The target is phosphoesterase HXTX, a bacterial protein, and the sequence used here may be only one domain of it.

Target sequence: MKTLHPLILTAKIADADLQPFDDLRQKHFPPDRNFLRAHLTMFHRLPGEYIDKIIEDLQDVAEVHSATAEVSGIRHLGAGVAFTITSPELLEIHLRLKQVWRPWLGGQDMQKWQPHITIQNKVSRTTADATYQKLAAEFRPHSIEIVGLDLWRYMGGPWEHNTSQAFRPWLDR

Starting binder, a 66-residue minibinder: QPPMPSAGAGSPAVLRAYLRANGVDTDRVAAMDDDEAWRYLKRKLPDVDLNEDGDFFDILYAVRTQ

In silico complex, binder last:
Amino acid sequence: MKTLHPLILTAKIADADLQPFDDLRQKHFPPDRNFLRAHLTMFHRLPGEYIDKIIEDLQDVAEVHSATAEVSGIRHLGAGVAFTITSPELLEIHLRLKQVWRPWLGGQDMQKWQPHITIQNKVSRTTADATYQKLAAEFRPHSIEIVGLDLWRYMGGPWEHNTSQAFRPWLDR
Amino acid sequence: QPPMPSAGAGSPAVLRAYLRANGVDTDRVAAMDDDEAWRYLKRKLPDVDLNEDGDFFDILYAVRTQ
């Protein structure tokens, strides 16, 4: 398959929980190479010609309540730094979608999924070492809320938001 | 070795020049399907994490749109 404008799926993180990662990304990602906000990618390439089917599949799996995820660690990427995310609920959604979409998935999306939020990339190893050591010394595990799924279209560098599928909020709030 | 440019910052031509300087046959990649290109680029650019920020598709876009 030759895909020029793939769709990208990210987990939708509650704005207040995403903001600290986006702040770190603005601080640590080189500005001349940083054109995205902080995000948690679930699938890197979905066929844009099947967008209506993809939206239907997202609607089906989004019939769940908002889920908690743990920011469970910090990872050195070699040329940057990311936070590790752990969520059994989000993993279940990812596995369900992977089963449905398997005929479309390429090697990048057939890898074992390692959920993470990148706050730095495309720097020297020395810069990444320094960022990693600083953030690791300050790191404490905490929870974030996953509130839905975001679908994007790749536009030749930037990503254009297409649609969100909201999870159900807890009614006792 | 300098870090890979982002397509969003520069023209696709800058990214193509980087790829050629690092031993990537951009005409060959342009002819590949996505899976063949993935395997080839992983081999040719072992120090680049192609999983981040749509970087794999930045490369494909740059070589396929010329």

Every structure and every effect described here comes from a prediction model's view of the interface, and no experiment has confirmed any of it.

The first candidate carries two mutations in the binder's loop just ahead of helix 4, Asp53Ile and Gly54Trp. As long as this pair is included, the binder is predicted to underperform the parent sequence. In the parent, Asp53 forms a salt bridge with the target's Arg25 and lies against its Phe29 and Leu36, while Gly54 makes only light contact with target Tyr154 and Trp159. Ile53 settles against Ile8, Thr10 and His39 of the target instead, and Trp54 spreads over Ile8, Leu36, Trp152, Tyr154 and Asn162. The whole modelled pose shifts as well. A likely factor is charge: isoleucine has none, so it cannot pair with Arg25. The parent sequence stays unchanged.

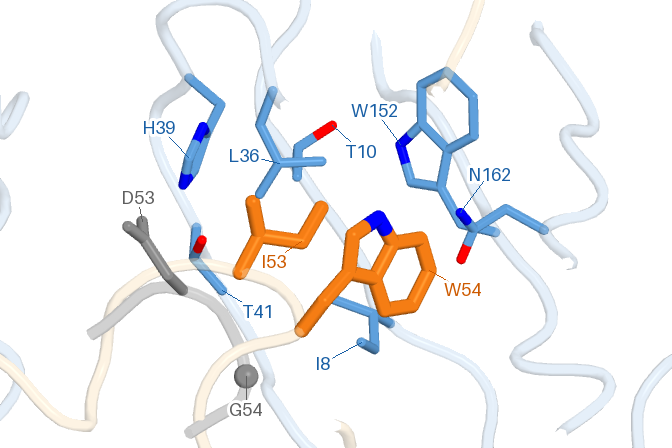
Close-up of Asp53Ile and Gly54Trp, with the old side chains gray, the new ones orange, and target residues including Ile8, Leu36, His39 and Trp152 blue. Throughout, dashed lines are the polar contacts of just the one model drawn; the discussion ignores those that don't recur across predictions.

The next candidate works in the same loop, with Asn51His and Asp53Ser. Here the pair is predicted to lower binding, and by a large margin. Asn51 of the parent sequence hydrogen-bonds to the target's His44 through its backbone and to Gln111 through its side chain; His51 keeps only the Gln111 bond. Ser53 gives up the salt bridge with Arg25 and hydrogen-bonds to target His39 and Thr41. The pose moves again, and the binder's neighboring Glu52 swings from His116 to form its own salt bridge with Arg25. That replacement contact evidently does not make up the difference in the model. Serine, like isoleucine, lacks the negative charge, which may be part of the problem, but the two mutations cannot be separated. The parent sequence is kept.

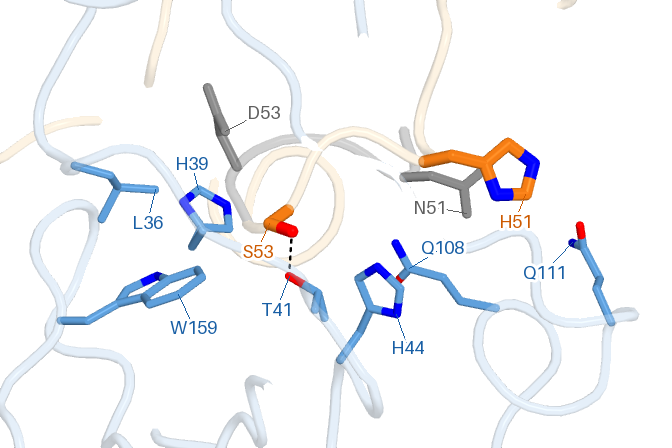
Close-up of Asn51His and Asp53Ser with target residues including His39, Thr41, His44 and Gln111.

Now Met4Phe, in the binder's N-terminal loop, is combined with Asp49Asn, in the loop before helix 4. This pair, applied to the binder, is predicted to yield a tighter binder of the target. Met4 only grazes target Arg33 and Lys122, and Phe4 gains a backbone hydrogen bond to Arg33. Asp49 has little more than a light touch on Leu77, whereas the Asn49 side chain hydrogen-bonds to the backbone of Leu77 and to Asn121, and rests against Leu77. Asn51 also picks up a hydrogen bond to Gln108. An uncharged amide probably suits the polar surroundings of position 49, though this candidate does not show how much each mutation contributes. Both are carried forward into the new parent sequence.

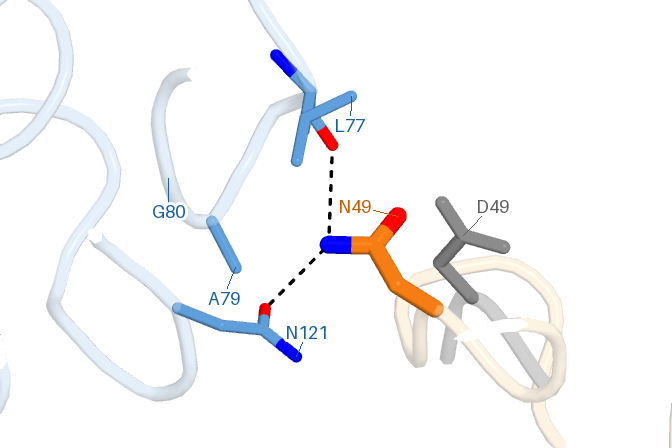
Close-up of Asp49Asn with target residues Leu77, Ala79, Gly80 and Asn121.

The following candidate pairs Asn51Ser with Phe56Val, the latter near the start of helix 4. With both in place, the binder appears, in the model, to bind the target much less tightly. Asn51 in the parent sequence bonds to His44 through its backbone, reaches His44 and Gln108 with its side chain, and lies against His44. Ser51 keeps backbone bonds to His44 and Gln108 but loses the side-chain ones. Position 56 has only a faint contact with Gln108 before and after. The shorter serine probably reaches less of the target, but Phe56Val is not cleared, since it is never tried alone here. Neither mutation is retained.

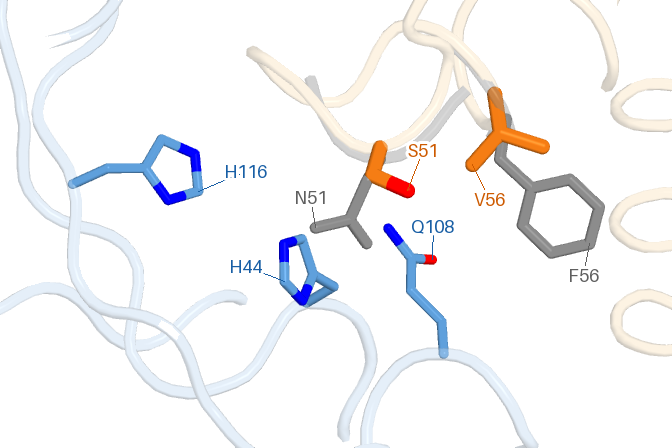
Close-up of Asn51Ser and Phe56Val with target residues His44, Gln108 and His116.

A single mutation comes next: Asn49Met, at a position already changed once. Basically, it pushes predicted binding sharply downward. The side chain of Asn49 holds the backbone of target Leu77 and also Asn121; Met49 keeps no steady contact with the target at all. The pose shifts, and the N-terminal loop loses several of its contacts with Arg33, including the backbone bond from Phe4. Methionine cannot hydrogen-bond as an amide does, which probably explains much of the loss. Because nothing else changes, this result speaks directly for asparagine over methionine at position 49. Asn49 stays.

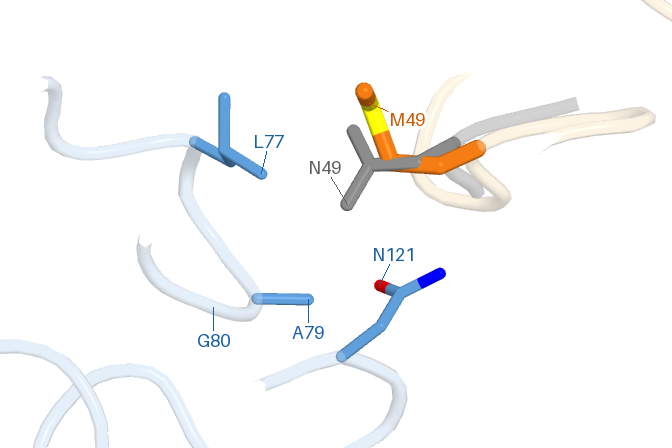
Close-up of Asn49Met with target residues Leu77, Ala79, Gly80 and Asn121.

Ala7Leu, in the N-terminal loop, is then tried together with Gly54Ser, just before helix 4. As long as this pair is included, the binder is predicted to outbind the parent sequence. Leu7 touches the target only lightly, near Tyr154, Gly156 and Gly157, much as Ala7 touches the two glycines. Ser54 changes more: where glycine merely brushes Tyr154 and Trp159, serine rests against both and hydrogen-bonds to Trp159. Asp53 also gains a hydrogen bond to His39, while Phe57 loses its contact with Thr3. A small polar side chain seems to fit at position 54, but the gain belongs to the pair. Both mutations join the parent sequence.

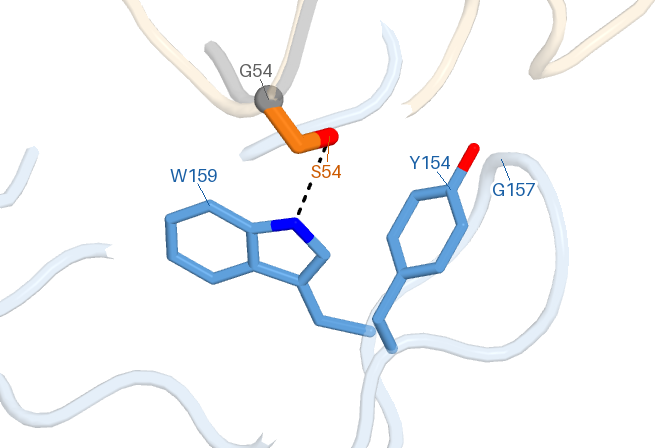
Close-up of Gly54Ser with target residues Tyr154, Gly157 and Trp159.

Two helix 4 mutations follow, Phe56Met and Arg64Leu. Here the pair is predicted to lower binding by a large margin. In the parent sequence Phe56 makes slight contact with Gln108, and Arg64 lies along the target's Lys2, a neighbor of like charge. The model does not place this candidate with confidence, so its new contacts cannot be read and the contacts offer no explanation. It is still worth noting that taking away a positive charge beside Lys2 brings no predicted benefit in this pairing. The parent sequence is unchanged.

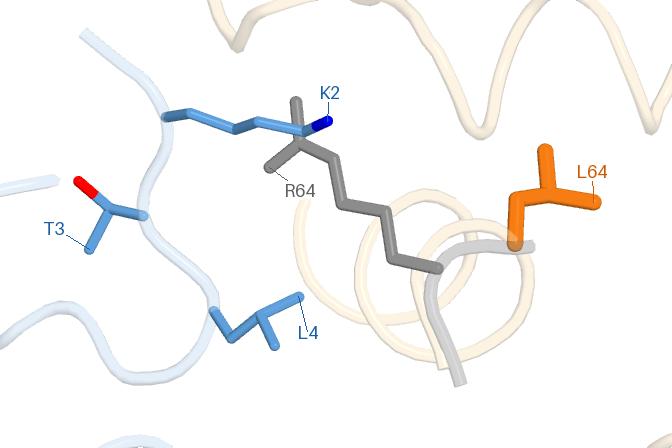
Close-up of Arg64Leu, laid onto the earlier design's pose, with target residues Lys2, Thr3 and Leu4.

Pro3Gly tests the N-terminal loop alone. This mutation, applied to the binder, is predicted to yield a binder of the target about equivalent to the parent sequence. Pro3 bonds to Arg33 through its backbone and rests against Arg33 and Lys122. Gly3 has no side chain to rest on either, yet the backbone bond remains. The proline ring therefore seems to add little in the model. With no gain to show, the mutation is not carried forward.

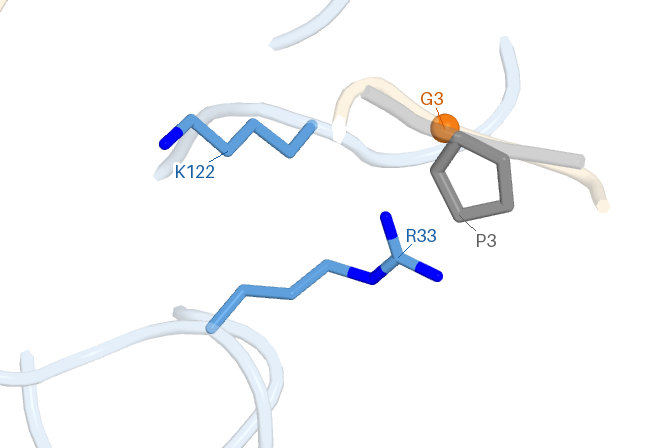
Close-up of Pro3Gly with target residues Arg33 and Lys122.

The next candidate joins Phe4Tyr with Asp53Glu. With this pair, the binder appears, in the model, to bind the target less tightly. Tyr4 makes the same contacts as Phe4: a backbone bond to Arg33 and a surface against Lys122. Glu53 keeps the negative charge and the salt bridge with Arg25, adds another with Lys122, and hydrogen-bonds to Asn121, but it loses the bond to His39. Elsewhere Pro3 and Ala9 each lose a contact. More listed contacts do not bring a better result here; perhaps the longer acid fits this spot less well than aspartate, though Phe4Tyr is part of the same candidate. Phe4 and Asp53 remain.

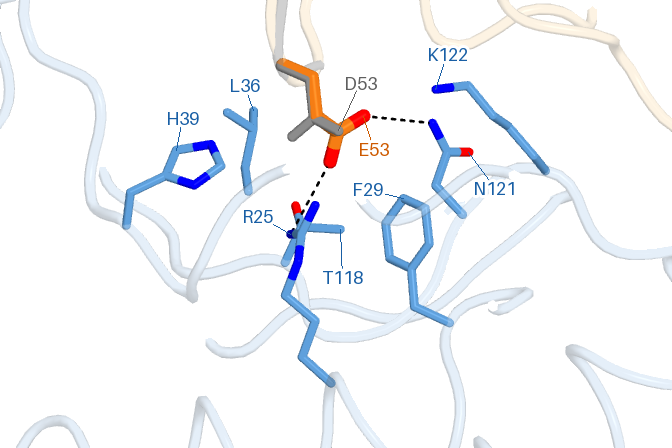
Close-up of Asp53Glu with target residues including Arg25, His39, Asn121 and Lys122.

Glu52Thr, in the loop, is combined with Tyr61Val, on helix 4. Basically, the pair pushes predicted binding far downward. Glu52 of the parent sequence hydrogen-bonds to the target's His116 and Thr118 and lies against Leu77 and His116. Thr52 touches Thr118 and Asn121 instead, with neither hydrogen bond. Tyr61 rests against Tyr154 and Gly156; Val61 keeps only Tyr154. Both new side chains are smaller than the old ones, so lost reach is a plausible cause, shared between the two positions in unknown proportion. The parent sequence stands.

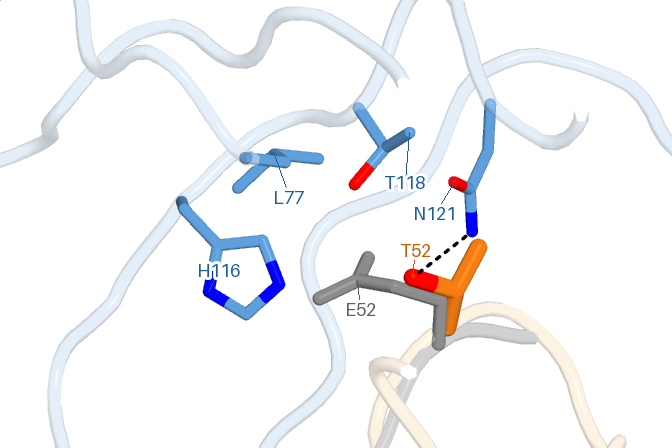
Close-up of Glu52Thr with target residues Leu77, His116, Thr118 and Asn121.

Two tryptophans arrive together in Ser6Trp, in the N-terminal loop, and Asp58Trp, on helix 4. As long as they are included, the binder is predicted to underperform the parent sequence by a wide margin. Ser6 hydrogen-bonds to the backbone of Arg33 and to Lys122, and sits against Arg33 and Phe35; Trp6 only skims Phe35 and Lys122. Asp58 bonds to Tyr154 through both backbone and side chain, while Trp58 keeps the backbone bond and shifts its bulk toward Gly156. The large aromatic rings probably cannot stand in for small polar or charged groups here. Neither mutation is adopted.

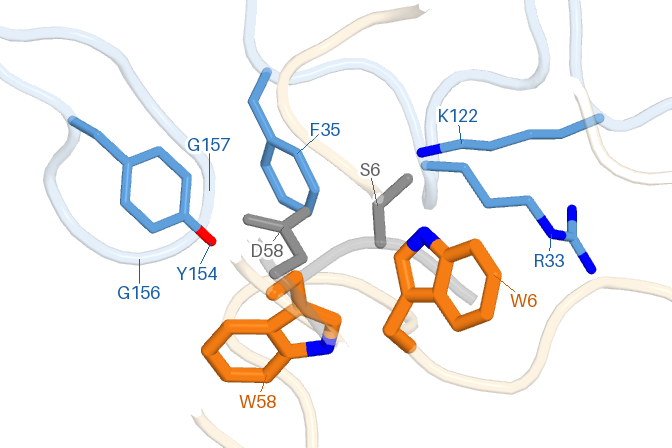
Close-up of Ser6Trp and Asp58Trp with target residues including Arg33, Lys122, Tyr154 and Gly156.

Position 6 changes again in the next candidate, Ser6Lys with Arg64Gln. Here the pair is predicted to lower binding. Lys6 lies against Asp32, Arg33 and Phe35 of the target but loses the hydrogen bonds that Ser6 makes to the Arg33 backbone and to Lys122. Gln64 has only a faint contact with Lys2, where Arg64 lies along it. Asp34, farther off on helix 3, also loses its backbone bond to Met1. A positive charge at position 6 faces target residues Arg33 and Lys122, so repulsion may contribute. Ser6 and Arg64 are retained.

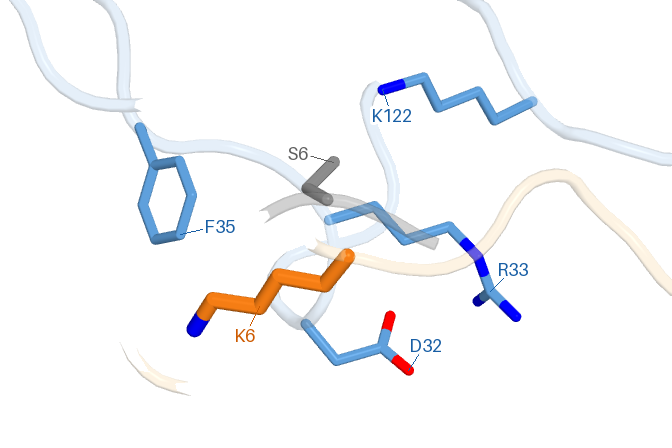
Close-up of Ser6Lys with target residues Asp32, Arg33, Phe35 and Lys122.

Pro5Gln, in the N-terminal loop, now accompanies Tyr61Thr on helix 4. This pair, applied to the binder, is predicted to yield a looser binder of the target. Gln5 gains a hydrogen bond to Arg33, where Pro5 has only a light touch, but Pro3 and Ser6 lose their contacts with the Arg33 side chain, and Ser6 also loses its bond to that residue's backbone. Thr61 just brushes Tyr154 and leaves Gly156. Losing the aromatic ring at position 61 may matter, but so may the rearranged loop. The parent sequence is kept.

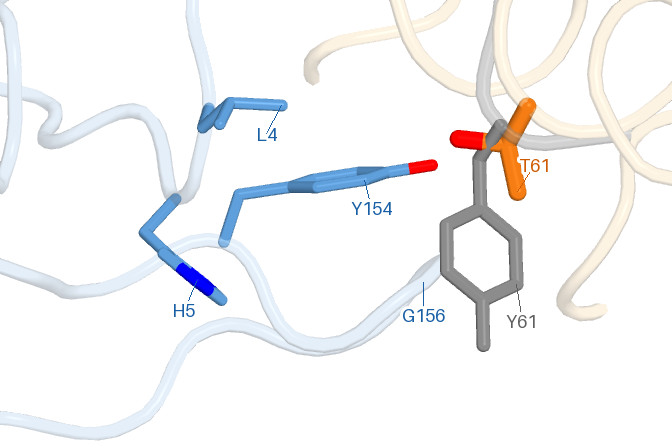
Close-up of Tyr61Thr with target residues Leu4, His5, Tyr154 and Gly156.

The N-terminal loop takes both mutations of the next candidate, Pro3Glu and Ala9Ser. With them, the binder appears, in the model, to bind the target about as tightly as before. Glu3 loses every steady contact, including the backbone bond to Arg33, and Ser9 has a lighter hold on Phe35 than Ala9. It is surprising that an acid beside Arg33 and Lys122 forms no salt bridge, and the contacts do not explain why the losses cost so little. Position 3 looks tolerant again. The parent sequence does not change.

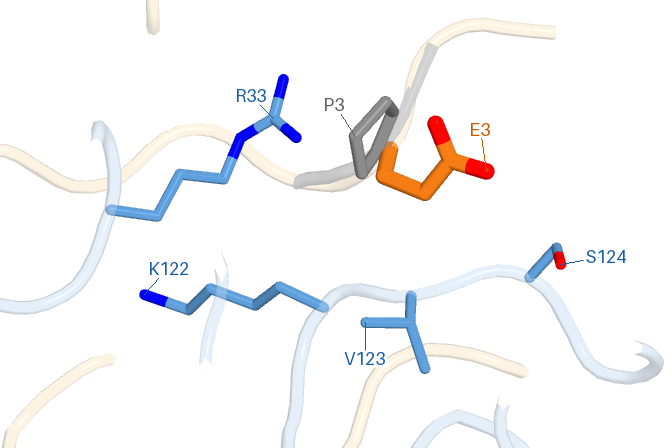
Close-up of Pro3Glu with target residues Arg33, Lys122, Val123 and Ser124.

Asp53His returns to the loop before helix 4, this time as a lone mutation. Basically, it pushes predicted binding far downward. Asp53 in the parent sequence pairs with Arg25, hydrogen-bonds to His39 and rests against Leu36. His53 turns to Ile8, His44 and Trp159 and hydrogen-bonds to the backbone of His44. Asn49 loses its bonds to the Leu77 backbone and to Asn121. Histidine cannot supply the negative charge that pairs with Arg25, a likely reason for the drop. With no companion mutation to share the blame, this is the clearest sign so far that aspartate suits position 53. It stays.

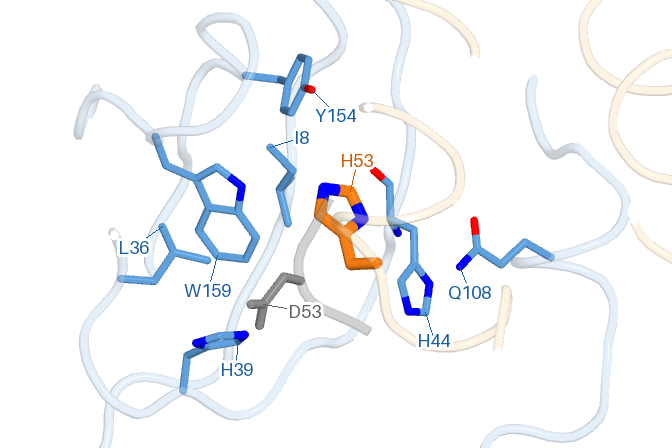
Close-up of Asp53His with target residues including Leu36, His39, His44 and Trp159.

Ala31Tyr, on helix 2, is paired with Phe57Tyr, on helix 4. As long as both are included, the binder is expected to track the parent sequence closely. Ala31 grazes the target's Lys2, and Tyr31 has no steady contact. Phe57 sits against Pro6, Arg45 and Tyr154, with a backbone bond to Tyr154; Tyr57 keeps that bond and Arg45 but leaves the other two. Trp38 gains contact with Gln111, while Ala30 and Asp34 lose backbone bonds to Lys2 and Met1. Gains and losses may roughly cancel. Neither mutation is carried forward.

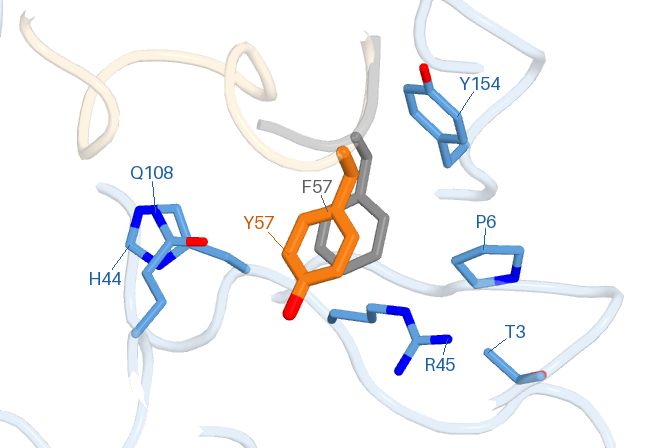
Close-up of Phe57Tyr with target residues including Pro6, His44, Arg45 and Tyr154.

Next come Glu52Met and Thr65Asn, the second near the end of helix 4. Here the pair is predicted to lower binding by a large margin. Met52 still covers Leu77 and His116 and adds Thr118 and Asn121, but the hydrogen bonds from Glu52 to His116 and Thr118 are gone. Position 65 has no steady contact with the target before or after. Contact area alone seems a poor substitute for a polar side chain at position 52, though strictly the result belongs to the pair. The parent sequence keeps Glu52 and Thr65.

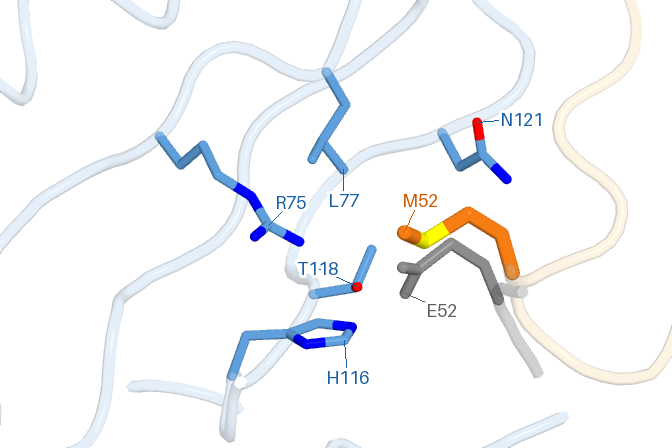
Close-up of Glu52Met with target residues Arg75, Leu77, His116, Thr118 and Asn121.

Phe57Asn revisits helix 4 as a single mutation. Applied to this binder, it is predicted to yield a tighter binder of the target. Phe57 rests against Pro6, Arg45 and Tyr154 and has a backbone bond to Tyr154. Asn57 gives up that bond but stays against Pro6 and Tyr154, and its side chain hydrogen-bonds to the backbone of His44 and to Arg45. Phe56 and Leu60, its helix neighbors, now lie against Arg45 too. The polar amide probably serves this mixed surface better than a purely hydrophobic ring. Asn57 enters the parent sequence.

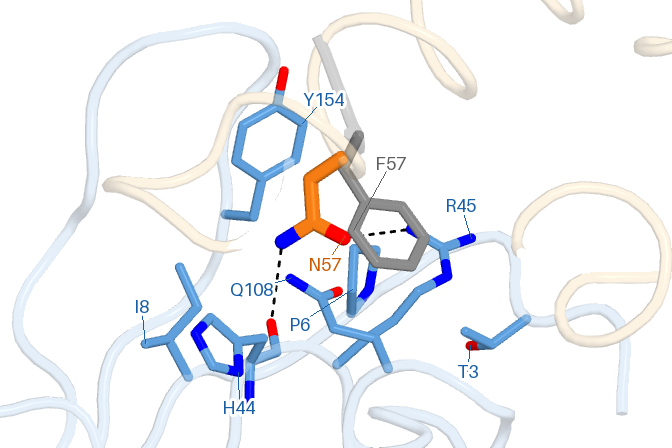
Close-up of Phe57Asn with target residues including Pro6, His44, Arg45 and Tyr154.

Glu52Gln and Ser54Phe form another loop pair. With them, the binder appears, in the model, to bind the target less tightly. Gln52 keeps all the contacts listed for Glu52: the hydrogen bonds to His116 and Thr118 and the surface against Leu77 and His116. Phe54 loses Ser54's bond to Trp159 and its contact with Tyr154, and spreads over Ile8, His39, Thr41, His44 and Trp159. Asn49 loses its bonds to Leu77 and Asn121, and Asn51 its bond to Gln108. The bulk of phenylalanine may disturb this loop, but a cost from removing the charge at position 52 cannot be excluded. The parent sequence remains as it was.

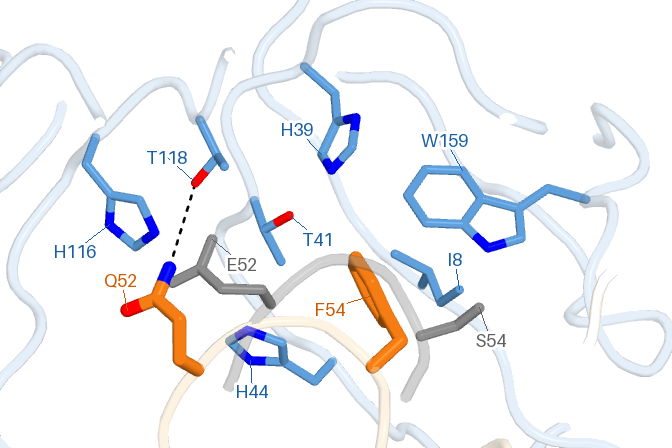
Close-up of Glu52Gln and Ser54Phe with target residues including His39, His44, His116 and Trp159.

The best candidate overall is therefore the parent sequence that gained Asn57. It differs from the starting binder by Met4Phe, Ala7Leu, Asp49Asn, Gly54Ser and Phe57Asn, and is predicted to bind far better than the start.

Final binder: QPPFPSLGAGSPAVLRAYLRANGVDTDRVAAMDDDEAWRYLKRKLPDVNLNEDSDFNDILYAVRTQ

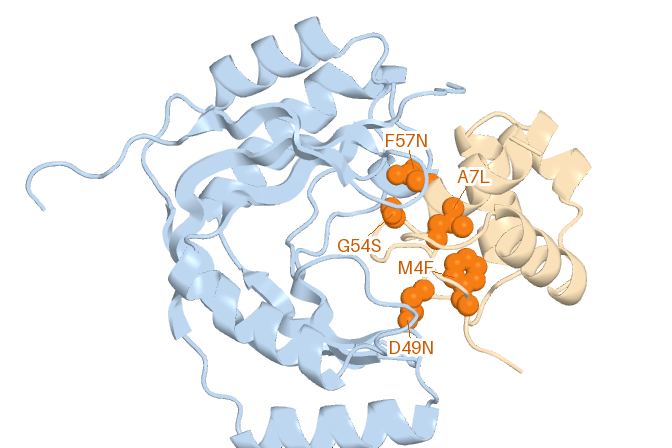
The whole final complex, with the target pale blue, the binder pale orange, and the side chains that differ from the start shown as orange spheres.

Taken together, the predictions favor a binder that meets this target with a precise, mostly polar loop leading into helix 4. Position 53 wants aspartate, facing Arg25 and His39: isoleucine, serine, glutamate and histidine all fare worse, and histidine does so alone. Position 49 wants asparagine, to hold the Leu77 backbone and Asn121; methionine alone is strongly disfavored. Asparagine also looks best at position 51, near His44 and Gln108, and glutamate at position 52, near His116 and Thr118, although every alternative at these two was tried in a pair. Position 54 seems to want something small and polar such as serine, since both bulky aromatics there belong to weaker candidates.

On helix 4, asparagine at position 57 is favored by a single mutation, beside His44 and Arg45. Tyr61, against Tyr154 and Gly156, and Asp58, bonded to Tyr154, are worth keeping, again on paired evidence. In the N-terminal loop, a small polar serine at position 6 suits the Arg33 and Lys122 region better than tryptophan or lysine appear to, while position 3 tolerates change. Asp34, which forms a salt bridge with Arg45, and Asp55, which forms one with Lys122, fit the target's positive charges but were never varied, as is true of Trp38 against Gly107 and Gln108.

What the predictions advise against is trading these polar or acidic side chains for hydrophobic bulk, or counting contacts as if each were worth the same: several weaker candidates gain new contacts while losing specific ones.